Biochemist: The target is the NLPA lipoprotein from Xylophilus ampelinus: MGLYSKRHKTLAAVPDGATVTLPSDPVNAARALNILAQVGWVQVKPGTDPLVVSERDVVSNPKRLKLVPLEAAQAPRSLDDADVAAIPRATSPSPTGCA

The starting design is a 90-residue minibinder: QKQAEEFFKNIMKGFSEWREFKKSGIKVIDIIFDIAAFFRNYPGTMSKKELKKLINALKKIEKSKEFEKMPNIKKLAKRMIKKLEKKLNQ

The predicted pose of the binder on its target:
């Protein structure tokens, strides 16, 4: 999973109040929120299990980012309307090896 | 089994790239979540050799300075090491 933007060339260029889309399913949402914490945009409540983090566990959002959950299939399209999107990689093992 | 072996190889490739290039803490998060998914989805297919490699990878990630800012991720890594070590000793 990575952070992507059509509007901004670097993470530092993302303005306060920016719209950030992320997956709505629990597993990918947790991964996305931990990535946002890693880049320093949000702070998650200490002691929270990273595998089950949700938006309610965000205790600091100093850039006042608007976190918009959406279905993972819509994440690439959201780049037209959002400043940043957290997008899952299409690198999970392919089922093409099934007999 | 074939999918499980390929998933394991992809995890270890990601770890090797992180270690060689020191790319980011985002890569660390991906590796840990992938190991958690591997343990959840393929618990019966993990060989002792695979378990040892995953434990070593987690221990190196846990000791990295990228984790000092992320106590929740560090705690998860320690929990996963404990789970993998328990399974290794079965």

Where do they meet?

Structural biologist: Every structure here is predicted, and effects on binding are inferred from computed scores, not measurements. The binder's helix 2 lays Ile26, Ile29 and Phe33 along the target's helical stretch from Ala30 to Val39, while its Asp30 and Asp34 pair with target Arg31. From helix 5, Asn72, Ile73, Leu76 and Arg79 meet the target's loop from Lys45 to Leu51.

Biochemist: What happens when the binder takes Ile26Val, Ile29Met and Arg79Phe?

Structural biologist: That mutant scores far below the starting design, with no reliable placement on the target. It alters both isoleucines covering target Ile35 and removes the charge paired with target Asp49, so the cause can't be isolated.

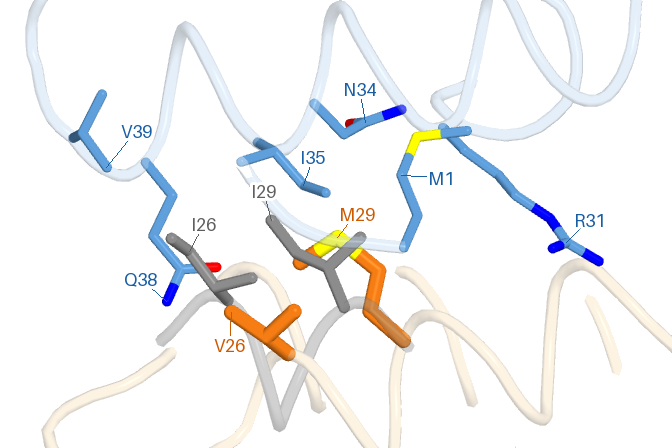
Ile29Met and Ile26Val near target Asn34, Ile35, Gln38 and Val39, with old side chains gray, new ones orange and target residues blue. The close-ups each come from a single predicted structure, whose polar contacts are dashed; some don't hold up in repeat predictions, and the text doesn't count them.

Biochemist: And Phe38Leu, Glu68Gln and Ile73Met?

Structural biologist: This scores far above the start and becomes the current lead. Only position 73 keeps steady contact, with methionine lying against target Asn34 and Pro50 as isoleucine did. Its flexibility may improve the fit, but the contacts don't explain the gain, and all three mutations carry forward together.

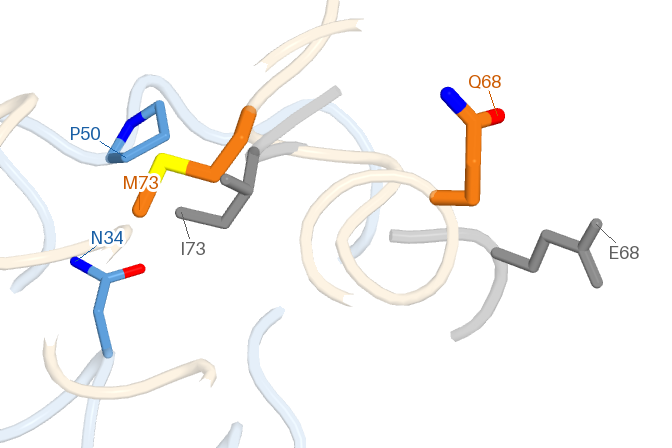
Ile73Met and Glu68Gln, with target Asn34 and Pro50.

Biochemist: What about Arg79Val alone?

Structural biologist: It scores below the current lead. Valine rests on target Pro50 and Leu51 in a shifted pose, but the salt bridge to target Asp49 is gone. Nonpolar contact apparently doesn't repay that loss.

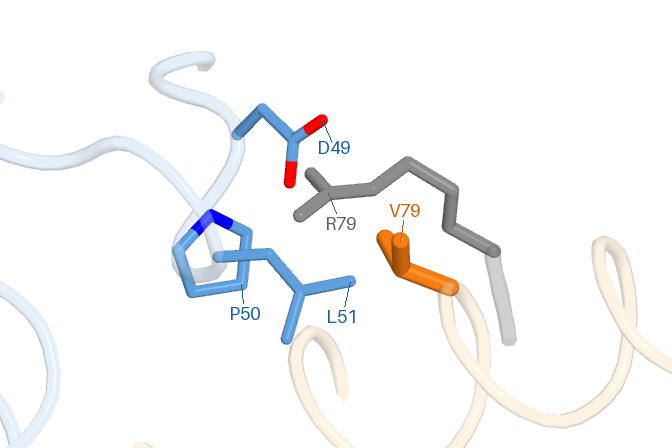
Arg79Val near target Asp49, Pro50 and Leu51, with the old binder overlaid on the new pose.

Biochemist: How do Gly25Leu, Asp30Thr and Met70Asn fare?

Structural biologist: They score far below the lead, and the complex becomes uncertain. Binder Asp30 had engaged target Arg31 and the Met1 backbone, while the binder's loop residue Met70 leaned on target Gln38. Disturbing either could matter, as could bulk at position 25.

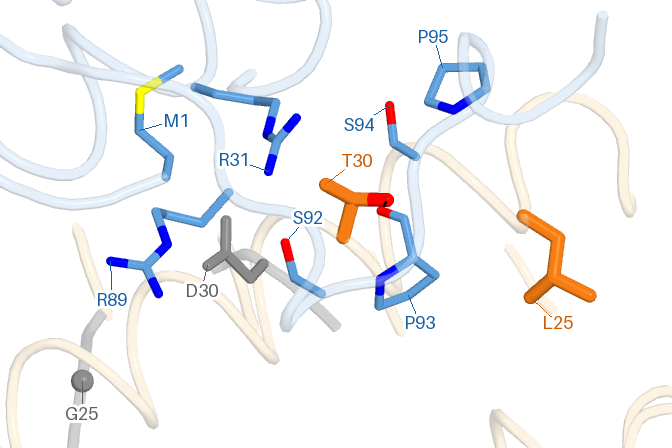
Asp30Thr and Gly25Leu, with target Met1, Arg31 and Arg89.

Biochemist: Phe7Trp with Tyr42Trp?

Structural biologist: The pair scores about level with the lead and isn't kept. In helix 1, tryptophan meets target Pro93 as phenylalanine did, while loop position 42 makes no lasting contact either way.

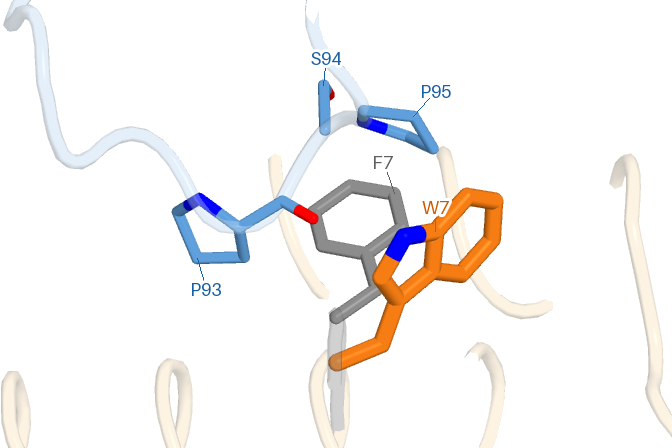
Phe7Trp beside target Pro93, Ser94 and Pro95.

Biochemist: What does Asn10Arg do in helix 1?

Structural biologist: The score hardly moves, so the lead stays. Asparagine grazed target Thr91, Ser92 and Pro93, and arginine only brushes Ala90 and Thr91, suggesting a peripheral position.

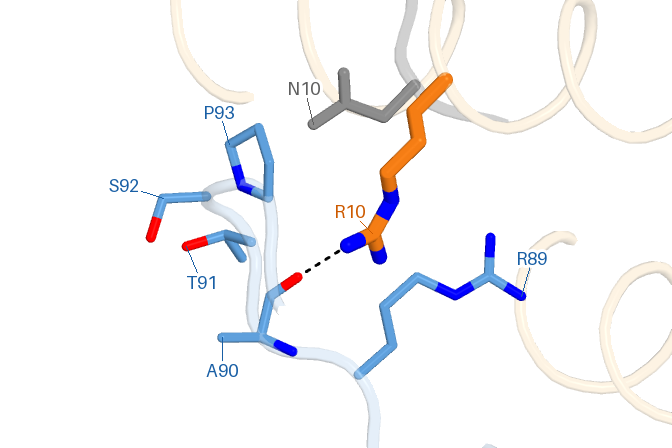
Asn10Arg beside the target stretch from Arg89 to Pro93.

Biochemist: And Asp30Asn in helix 2?

Structural biologist: It scores above the current lead and replaces it. Asparagine keeps the hydrogen bond to the target's Met1 backbone, adds packing there, and trades the salt bridge with target Arg31 for a hydrogen bond. Binder Phe33 also gains target Pro50. With binder Asp34 already pairing with Arg31, a second negative charge may be unnecessary.

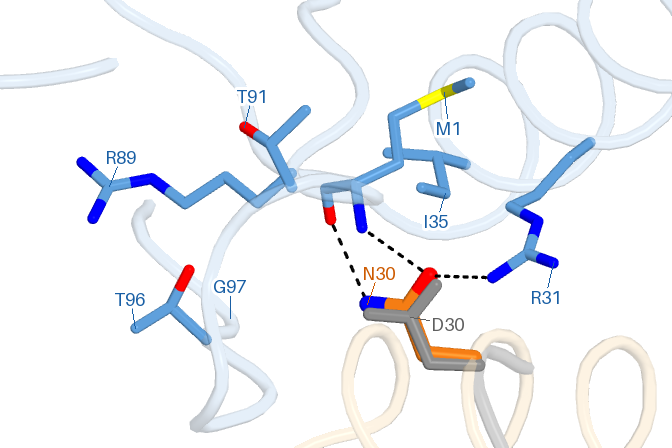
Asp30Asn with target Met1, Arg31, Ile35 and Arg89.

Biochemist: What about Tyr42Trp by itself?

Structural biologist: It roughly ties with the lead and is set aside. Neither ring holds a contact with the target. Elsewhere, binder Arg40 picks up target Val27 while binder Phe33 loses target Pro50.

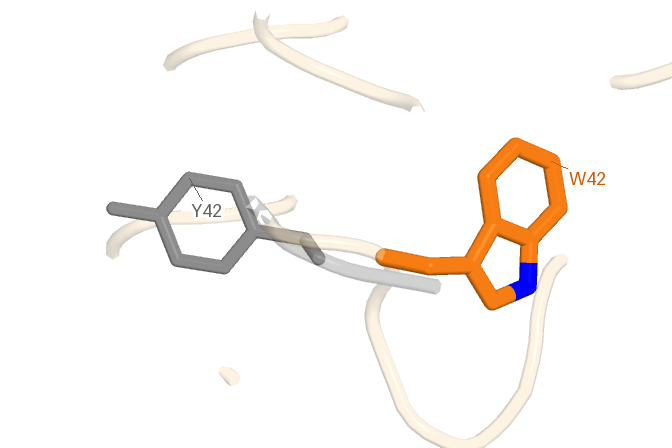
Tyr42Trp, with no target residue near enough to show.

Biochemist: Suppose Ile29Tyr, Asn30Asp and Phe33Leu come together.

Structural biologist: The score falls far below the lead's, with no trustworthy pose. Besides undoing the favorable asparagine, this enlarges a side chain set against the target helix and shrinks the one spanning target Ala30, Arg31, Asn34, Pro50 and Leu51. Any of these could contribute.

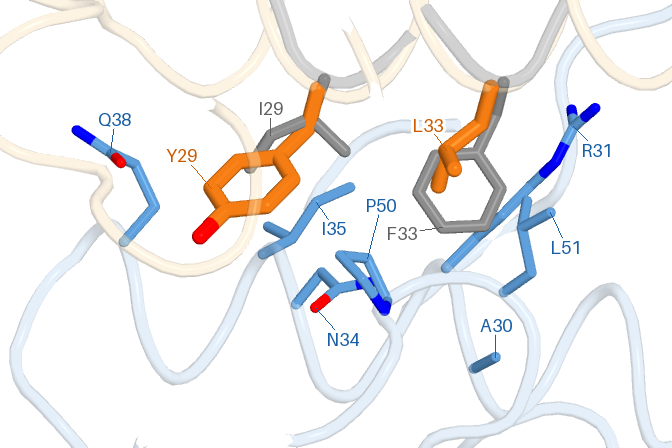
Phe33Leu and Ile29Tyr, with target Arg31, Asn34, Ile35 and Leu51.

Biochemist: And just Ile29Thr?

Structural biologist: That scores below the lead. Isoleucine covered target Asn34, Ile35 and Gln38, whereas threonine reaches only Ile35. The smaller, more polar side chain probably leaves this patch underfilled.

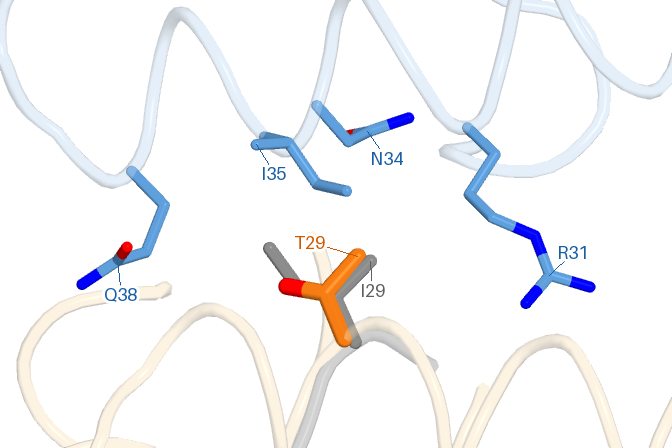
Ile29Thr facing target Asn34, Ile35 and Gln38.

Biochemist: How about Glu17Ile in helix 1 and Glu62Ser in helix 3?

Structural biologist: This mutant lands below the lead. Neither glutamate had a steady target partner. The binder shifts, with Ile17 skimming target Ser5 and Lys6, and binder Trp18 and Arg19 gaining contacts there. Those additions don't explain the drop.

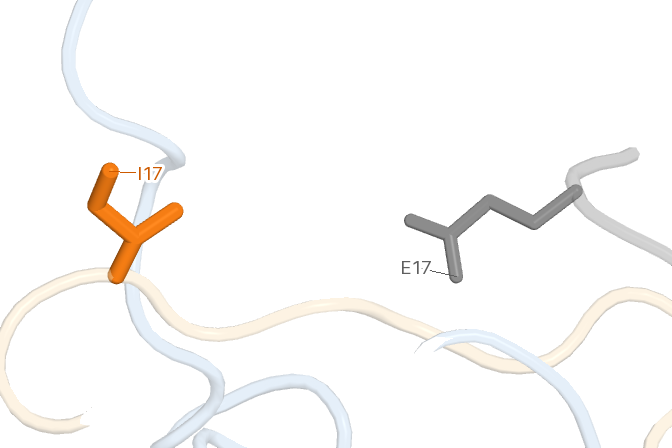
Glu17Ile, with the old binder overlaid on the new pose and no target residue close enough to draw.

Biochemist: Gly25Asp, Phe33Leu and Asn72Glu?

Structural biologist: Together they score far below the lead. Asp25 gains a hydrogen bond to target Gln38, but Leu33 retains only target Arg31 from the ring's broad footprint. Glu72 keeps the hydrogen bond to the target backbone at Gly47 and loses the one at Lys45. The losses plausibly outweigh the gain.

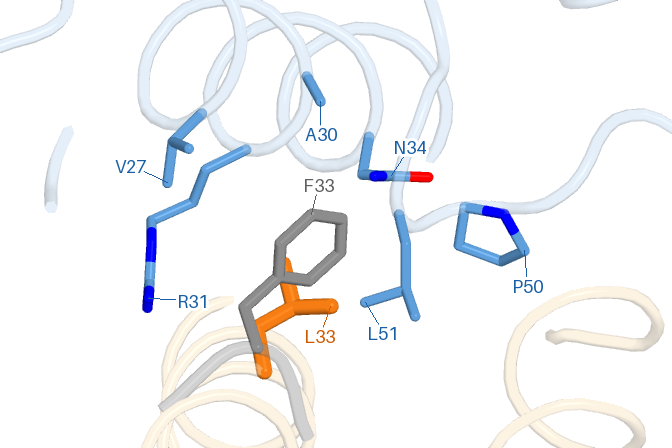
Phe33Leu among target Ala30, Arg31, Asn34, Pro50 and Leu51.

Biochemist: What of Gly25Tyr, Asn72Tyr and Arg79Tyr?

Structural biologist: They come in far below the lead. The pose moves, and Tyr25 settles on target Gln38 and Val39. Tyr72 leaves the target's loop backbone for its helix around Asn34, while Tyr79 offers target Asp49 a hydrogen bond instead of a salt bridge. The new aromatic contacts seem a poor exchange for the original polar ones.

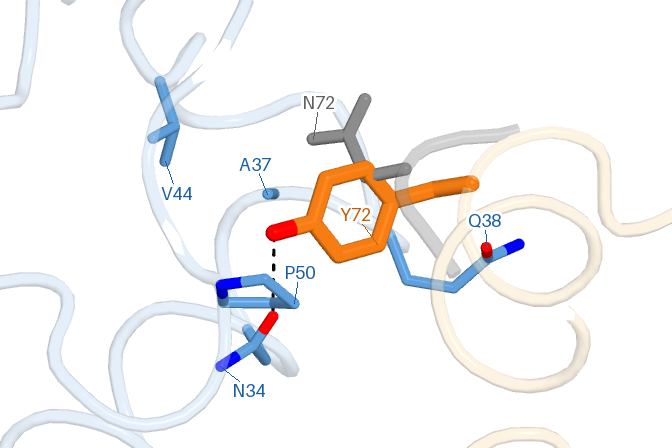
Asn72Tyr near target Asn34, Ala37 and Gln38, with the old binder overlaid on the new pose.

Biochemist: And Phe33Gly with Met70Leu?

Structural biologist: It scores far below the lead, and the binder can't be placed with confidence. Glycine removes the ring bridging the target's helix and loop, and may weaken helix 2. That is a likely cause, though replacing Met70 beside target Gln38 could contribute.

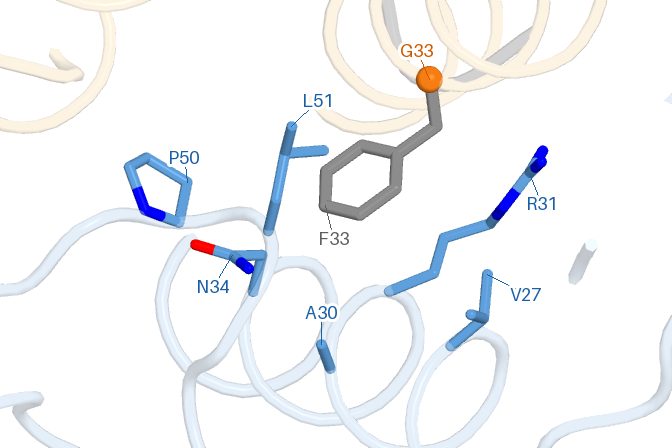
Phe33Gly near target Arg31, Asn34, Pro50 and Leu51, with the mutant overlaid on the earlier pose.

Biochemist: How does Phe33Tyr with Arg79His compare?

Structural biologist: Its score sits far below the lead's. Tyrosine hydrogen-bonds to target Asn34 and the Pro50 backbone but gives up Ala30 and Leu51. Histidine, shorter than arginine and mostly neutral, loses target Asp49. Binder Asn72 also loses part of its hold on the target loop. Either mutation could be responsible.

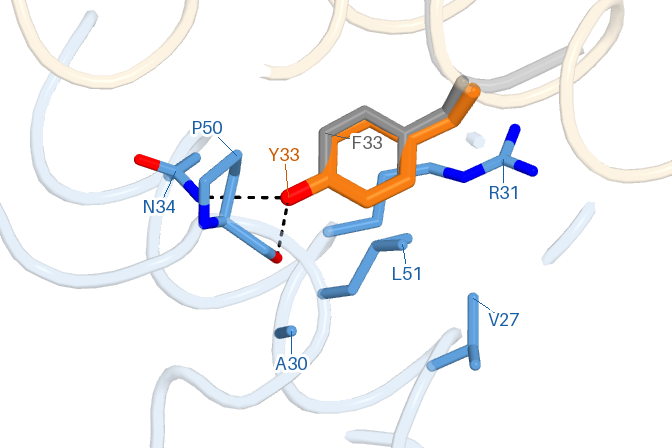
Phe33Tyr with target Val27, Arg31, Asn34 and Pro50.

Biochemist: What about Asn10Tyr, Gly25Asn and Asn72Tyr?

Structural biologist: The combination scores far below the lead. In an altered pose, Tyr10 hydrogen-bonds to target Arg89 and Asn25 meets target Gln38, but Tyr72 makes only glancing contacts. Asparagine's small amide probably suits the target's loop backbone better than a bulky ring.

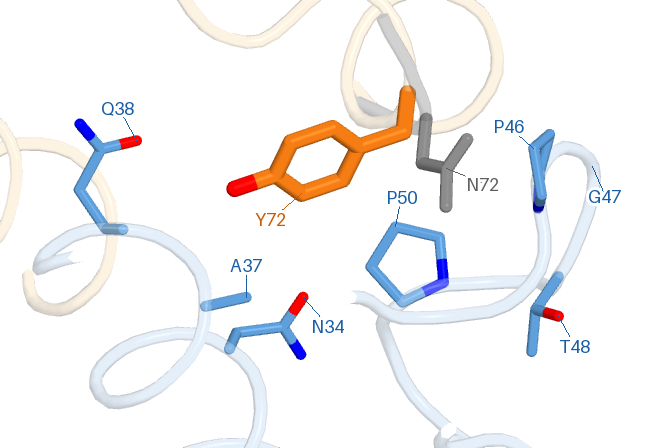
Asn72Tyr with target Asn34, Gln38, Pro46 and Gly47.

Biochemist: Ile29Met, Phe33Trp and Arg79His?

Structural biologist: That mutant falls far below the lead and has no dependable pose. Tryptophan may crowd the space between the target's helix and loop, but the mutations also disturb the partners of target Ile35 and Asp49.

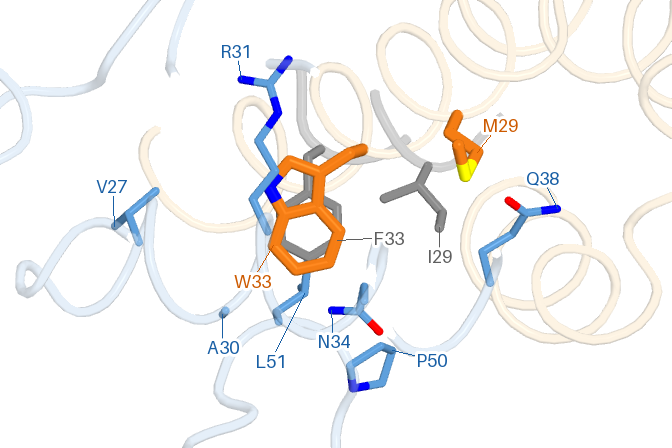
Phe33Trp and Ile29Met, with target Arg31, Asn34, Gln38 and Leu51.

Biochemist: And Met70Arg with Asn72His?

Structural biologist: These score far below the lead. The binder repositions, Arg70 scarcely reaches target Gln38, and His72 hydrogen-bonds to target Asn34 instead of the loop backbone. Every replacement of Asn72 accompanies a large drop, although none comes alone.

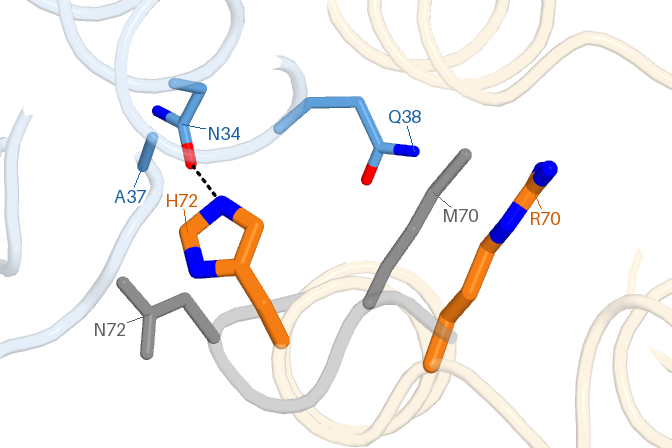
Asn72His and Met70Arg near target Asn34, Ala37 and Gln38, with the old binder overlaid on the new pose.

Biochemist: What do Gln1Ser and Phe7Trp give?

Structural biologist: They score above the current lead, and both are kept. Neither the N-terminal residue nor position 7 steadily contacts the target in this lead or the mutant, so the contacts offer no explanation. Phe7Trp makes little difference in its earlier pairing, and neither mutation can take sole credit.

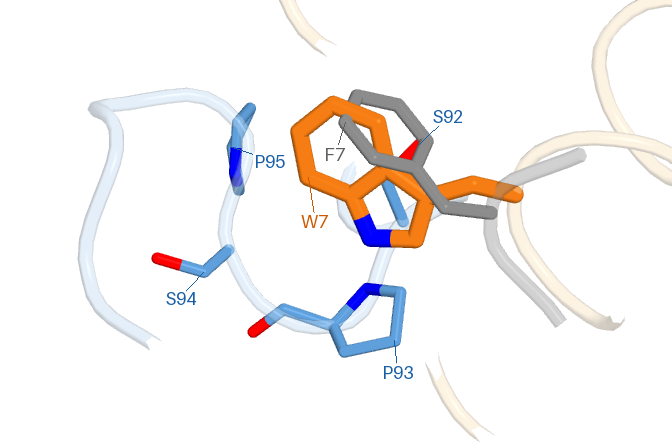
Phe7Trp with target Ser92, Pro93, Ser94 and Pro95.

Biochemist: Which design is best overall?

Structural biologist: That last mutant, which scores far above the start and has a confidently predicted interface. It carries Gln1Ser, Phe7Trp, Asp30Asn, Phe38Leu, Glu68Gln and Ile73Met: SKQAEEWFKNIMKGFSEWREFKKSGIKVINIIFDIAALFRNYPGTMSKKELKKLINALKKIEKSKEFQKMPNMKKLAKRMIKKLEKKLNQ

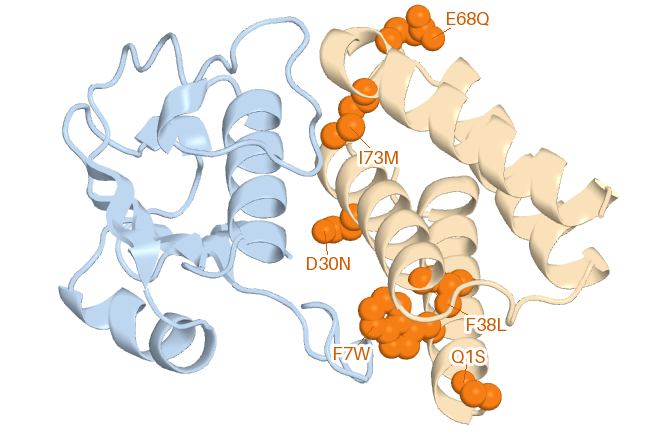
The whole final complex, with the target pale blue, the binder pale orange and side chains that differ from the start as orange spheres.

Biochemist: So what does this target want from a binder?

Structural biologist: The predictions favor a fitted nonpolar face with specific polar partners. On helix 2, that means Ile26 and Ile29 over target Ile35, Phe33 bridging the target's helix and loop, and Ala36 against target Leu51. Beside target Arg31, they prefer neutral Asn30 alongside acidic Asp34. Binder Met70 covers target Gln38. On helix 5, they favor Asn72 for the target's loop backbone, Met73 and Leu76 around target Pro50, and positively charged Arg79 for target Asp49.

Single mutations argue against threonine at binder position 29 and valine at 79. Combined mutations suggest, less directly, avoiding any resizing of Phe33 or replacement of Asn72, even when new contacts appear in exchange.